Scientist: The target is a DUF192 domain-containing protein from Candidatus Kaiserbacteria: MQNSAQTPLPVAATQNPASSTVRIGGETLRVTVAATEAARERGLSGRTGLLGDEGMLFVFPRDGTYAFWMKDMLFSIDIIWISPGGRIVHVAPNVSPATYPEDFVSPASARYVLEVPAGFVDAHGVKVGDIVGL

The starting antibody Fv, with heavy (HC) and light (LC) chains each numbered sequentially, is: VH: EVQLVESGGGLVQPGGSLRLSCAASGFTFSDYLMHWVRQAPGKGLEWVAVINPEFGKTAYADSVKGRFTISADTSKNTAYLQMNSLRAEDTAVYYCARHGGVTEPELAYWGQGTLVTVSS VL: DIQMTQSPSSLSASVGDRVTITCRASQDIGYSLAWYQQKPGKAPKLLIYSADKLQSGVPSRFSGSGSGTDFTLTISSLQPEDFATYYCQQYYDTPWTFGQGTKVEIK

Colleague: Every structure and binding outcome here is predicted from a modeled interface, not measured.

Scientist: Round 1 makes HC L33→P, LC G30→R and LC Y31→D. What happens?

Colleague: HC L33 rests on target T48 and LC Y31 on target R30, while LC G30 has no stable partner. The variant scores far below the starting design, which remains the reference. No reliable binding pose emerges, so the cause is unclear.

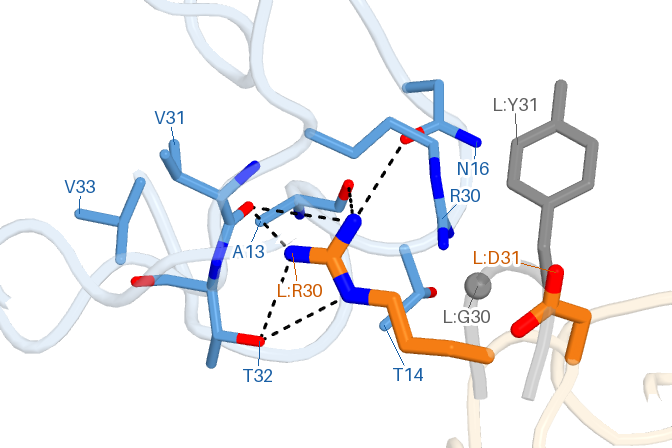
LC G30→R and Y31→D near target R30 and T32, with old side chains gray, new ones orange and target residues blue. Each close-up shows one of several predicted models, with close polar atoms joined by dashes; the description keeps to bonds found in a majority of the models.

Scientist: What about HC N52→W, A59→W and T103→L?

Colleague: HC N52 hydrogen-bonds to the backbone of target L74, which HC A59 only grazes, and HC T103 meets target G52 and P117. Predicted binding is greatly reduced, again without a dependable pose. Two tryptophans may be too bulky here.

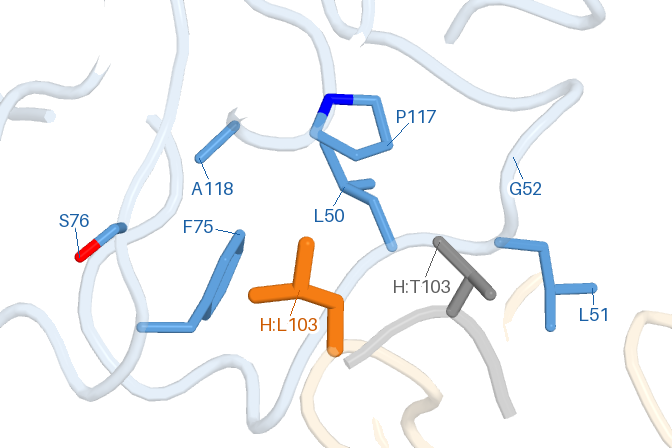
HC T103→L beside target L50, G52 and P117.

Scientist: And HC N52→H, F55→Y and T58→I?

Colleague: Besides replacing that hydrogen-bonding asparagine, these alter HC F55, lying against target P97 and A98, and HC T58, brushing target L74. The set is computed to be unfavorable, and its placement is too uncertain to explain why.

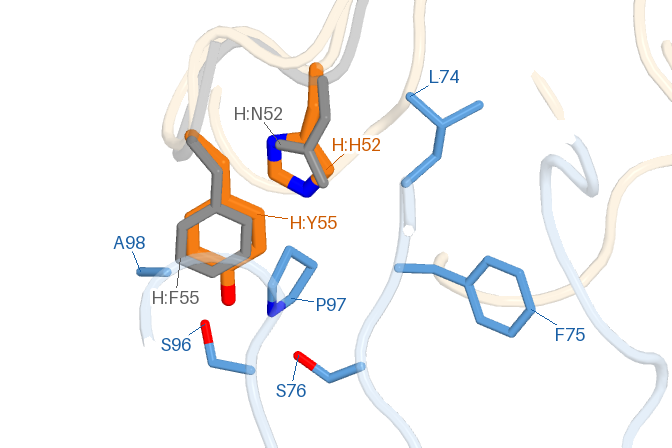
HC F55→Y and N52→H near target L74, P97 and A98.

Scientist: Round 4 tries LC Y31→V, Y92→L and D93→T.

Colleague: LC Y31 contacts target R30, LC Y92 packs against target R47 and bonds to it through its backbone, and LC D93 forms a salt bridge with target R42. This scores far below the reference, with no trustworthy pose. Losing two aromatic rings and a charge pair together may remove too much support.

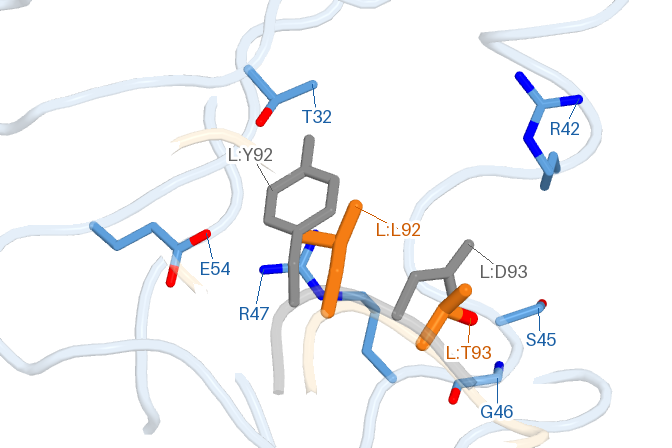
LC D93→T and Y92→L near target R42, G46 and R47.

Scientist: How do LC K53→R, D93→Y and T94→V fare?

Colleague: LC K53 has no consistent contact, LC D93 pairs with target R42, and LC T94 makes two hydrogen bonds to the backbone of target G46. Predicted binding is greatly improved, making this the reference. LC Y93 spreads over target R42, S45, G46 and R47 and hydrogen-bonds to the G43 backbone, plausibly outweighing the lost salt bridge. LC V94 keeps the backbone-to-backbone bond. LC R53 forms a salt bridge with target D53, though near the positive target R30. HC H99, T103 and E104 also gain contacts, so credit cannot be assigned singly.

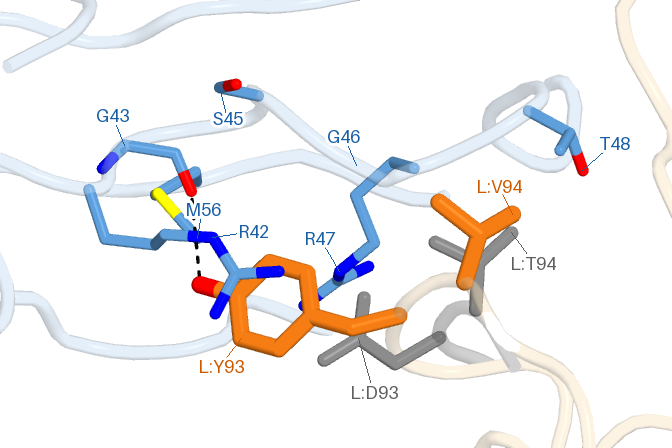
LC D93→Y and T94→V along target R42, G43, S45, G46 and R47.

Scientist: From there, what do HC L33→R, LC D52→S and LC R53→N do?

Colleague: HC L33 touches target T48, while LC D52 and R53 form salt bridges with target R30 and D53, respectively. The variant scores below the reference. HC R33 hydrogen-bonds to the backbone of target T48, but both LC positions disengage. The lost charge pairs probably cost more than that bond returns.

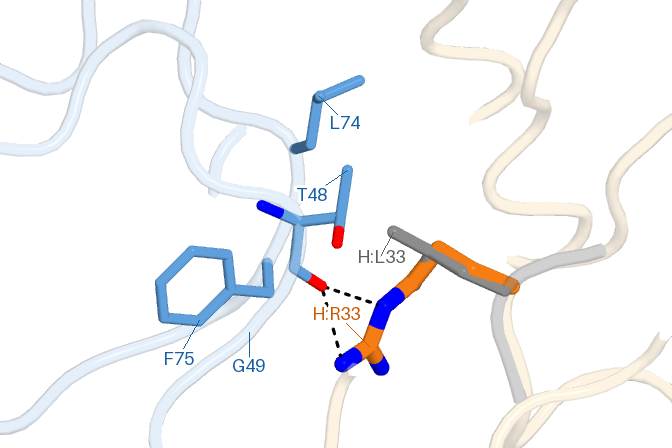
HC L33→R near target T48, L74 and F75.

Scientist: Round 7 combines LC Y31→L, D52→N and Y92→F.

Colleague: LC Y31 and D52 both engage target R30, and LC Y92 lies on target T32 and R47. Predicted binding is reduced. LC L31 and F92 preserve those contacts, but neutral LC N52 loses the salt bridge, a likely cost. LC Y49 also leaves target L51.

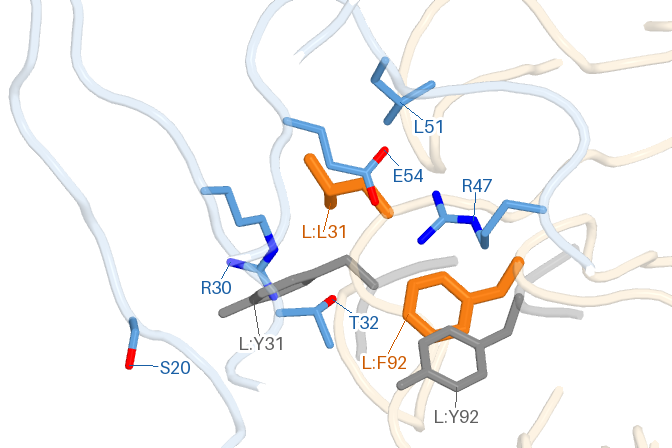
LC Y92→F and Y31→L near target R30, T32 and R47.

Scientist: What about HC K57→R, LC Y31→H and LC D52→E?

Colleague: HC K57 leans on target L74 and P97, and the LC pair meets target R30. These mutations are computed to be unfavorable. LC H31 still packs and LC E52 keeps the salt bridge, so charge alone seems insufficient. HC R57 bonds to the backbone of target P97 but gives up L74, and LC S50 loses a hydrogen bond to target R30. No single cause stands out.

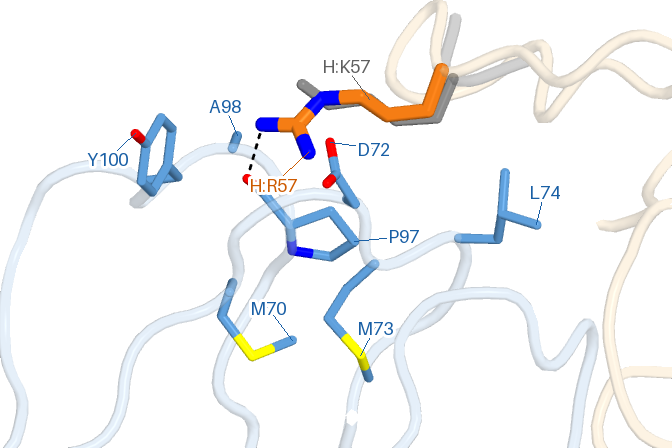
HC K57→R beside target L74 and P97.

Scientist: Next come HC L33→M, LC Y31→F and LC S50→A.

Colleague: HC L33 sits against target T48, LC Y31 against target R30, and LC S50 hydrogen-bonds to that arginine. This scores above the reference and replaces it. Flexible HC M33 reaches target L74 and F75 as well as T48, and LC F31 adds target E54. The broader packing seems to compensate for LC A50 losing the hydrogen bonds and HC F55 leaving target A98.

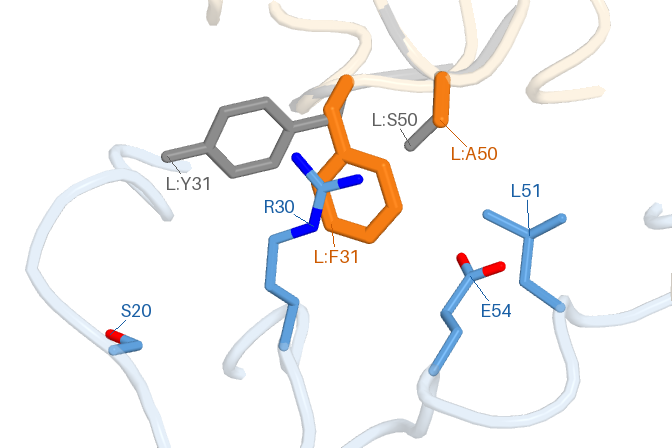
LC Y31→F and S50→A near target R30, L51 and E54.

Scientist: Round 10 brings HC F55→N, LC R53→Y and LC Y93→H.

Colleague: HC F55 covers target S96 and P97, LC R53 pairs with target D53, and LC Y93 spans the target's R42–R47 stretch. Predicted binding is reduced. HC N55 hydrogen-bonds to the backbone of target L74, and LC Y53 to target R30 and D53, but LC H93 retains only target R42 and G46. The new bonds apparently cannot replace the aromatic packing and salt bridge.

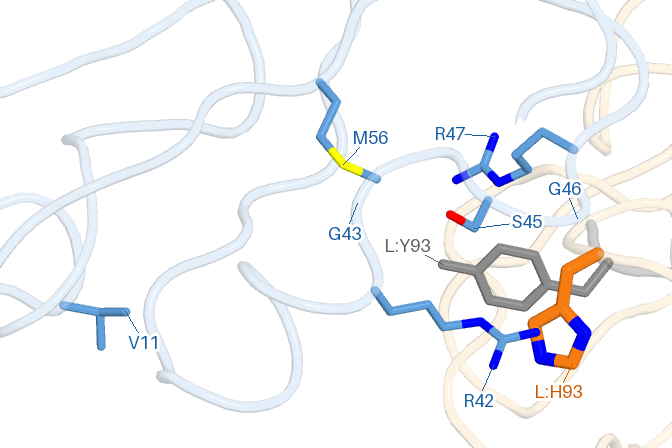
LC Y93→H near target R42, G43 and G46.

Scientist: And HC V102→L with LC Y92→F and W96→E?

Colleague: HC V102 has no lasting contact, LC Y92 engages target R47, and LC W96 rests on target T48. The combination is computed to be favorable and becomes the reference. LC E96 hydrogen-bonds to target T48, which HC V50 now contacts too. LC F92 holds target R47 and T32, while HC L102 stays unengaged. Since LC Y92→F also appeared in unfavorable round 7, a polar partner for the threonine is a plausible, though not isolated, explanation.

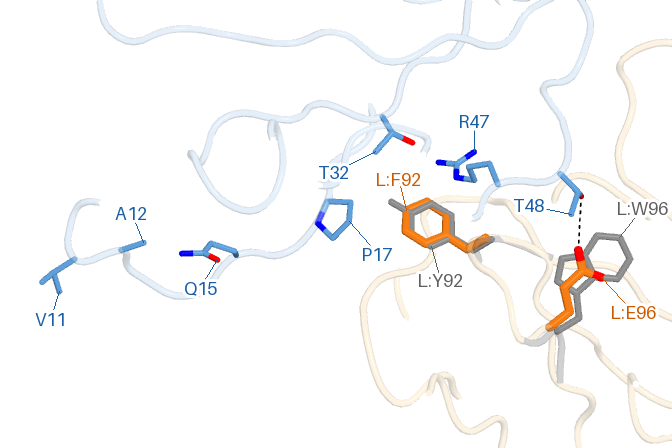
LC Y92→F and W96→E near target T32, R47 and T48.

Scientist: What follows from HC N52→H, HC P105→G and LC D52→N?

Colleague: HC N52 bonds to the backbone of target L74, HC P105 fits against target G49, L50 and L51, and LC D52 pairs with target R30. The result scores below the reference. HC H52 trades its bond for packing on target F75, HC G105 merely skims target T48, and LC N52 holds target R30 by a hydrogen bond only. Losing proline's surface and rigidity may contribute.

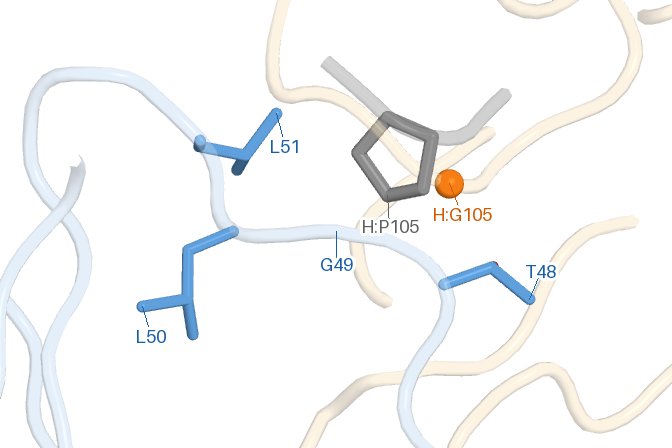
HC P105→G beside target T48, G49, L50 and L51.

Scientist: Round 13 has HC P105→D, LC Y91→F and LC E96→I.

Colleague: HC P105 lines target G49 through L51, LC Y91 grazes target R47, and LC E96 bonds to target T48. Predicted binding is reduced. LC F91 changes little, but HC D105 contacts target T48 and G49 without either leucine, and LC I96 cannot make the hydrogen bond. This suggests the leucines prefer a nonpolar neighbor and the threonine a polar one.

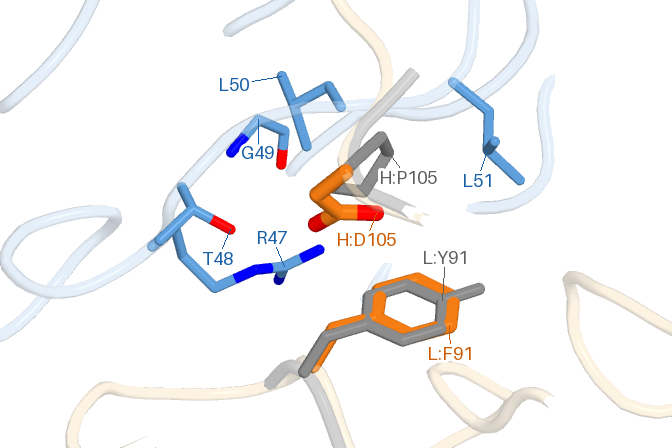
HC P105→D and LC Y91→F near target R47 through L51.

Scientist: How about HC E106→T, LC A50→L and LC V94→I?

Colleague: HC E106 and LC A50 lightly touch target L51, the alanine also brushing target R30, and LC V94 binds target G46. The set is computed to be unfavorable. LC L50 packs on both its neighbors and LC I94 keeps its contacts, while HC T106 disengages and HC V50 leaves target T48. These shifts do not clearly explain the decline.

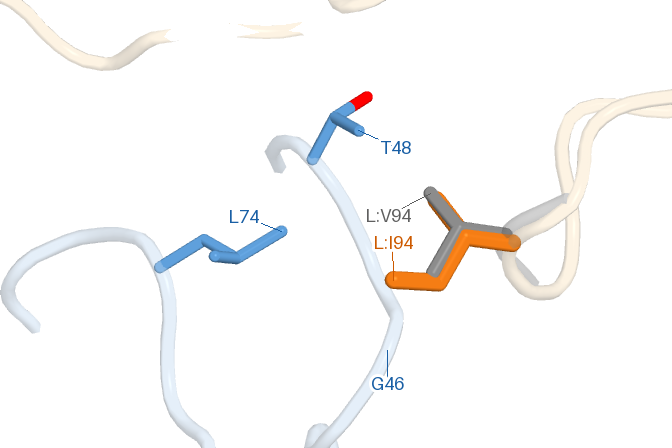
LC V94→I near target G46 and T48.

Scientist: And HC V50→S, HC F55→L and LC Y93→R?

Colleague: HC V50 contacts target T48, HC F55 target S96 and P97, and LC Y93 the target's R42–R47 stretch. This scores far below the reference. LC R93 covers less and puts positive charge beside target R42, probably causing repulsion. HC S50 hardly reaches target T48, HC L55 keeps only target P97, and HC M33 loses target F75, although HC H35 and H99 gain interactions with target T48.

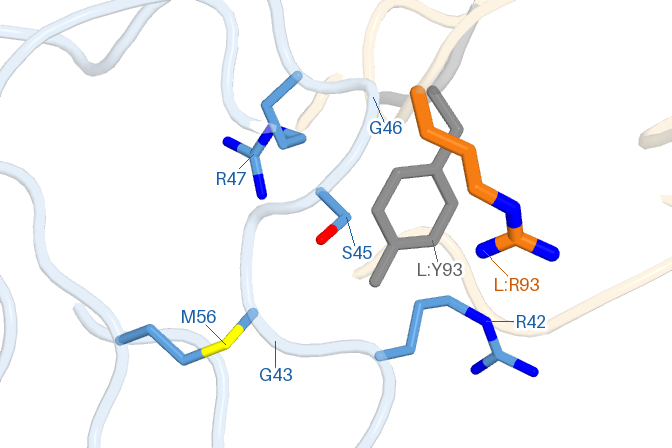
LC Y93→R near target R42 and G46.

Scientist: Which design is best overall?

Colleague: The round 11 design, which carries the mutations of rounds 5, 9 and 11 and scores far above the start: VH: EVQLVESGGGLVQPGGSLRLSCAASGFTFSDYMMHWVRQAPGKGLEWVAVINPEFGKTAYADSVKGRFTISADTSKNTAYLQMNSLRAEDTAVYYCARHGGLTEPELAYWGQGTLVTVSS VL: DIQMTQSPSSLSASVGDRVTITCRASQDIGFSLAWYQQKPGKAPKLLIYAADRLQSGVPSRFSGSGSGTDFTLTISSLQPEDFATYYCQQYFYVPETFGQGTKVEIK

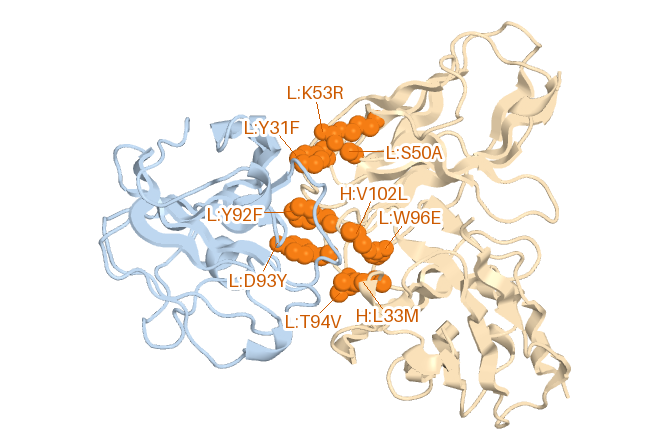
The whole final complex, with the target pale blue, the binder pale orange and side chains differing from the start as orange spheres.

Scientist: So what does this target want?

Colleague: The predictions favor close coverage of target R42 through L51: tyrosine at LC 93, an aromatic ring at LC 92, a backbone bond from LC V94, a hydrogen-bonding glutamate at LC 96 and proline at HC 105. Around target L74, F75 and P97, they favor HC M33, N52, F55 and K57. Near target R30 and D53, they favor LC F31 and the charged pair LC D52 and R53. Mutations came in groups, so each preference is an inference. The predictions argue against positive charge beside target R42, neutralizing LC D52, and trading broad packing for isolated hydrogen bonds.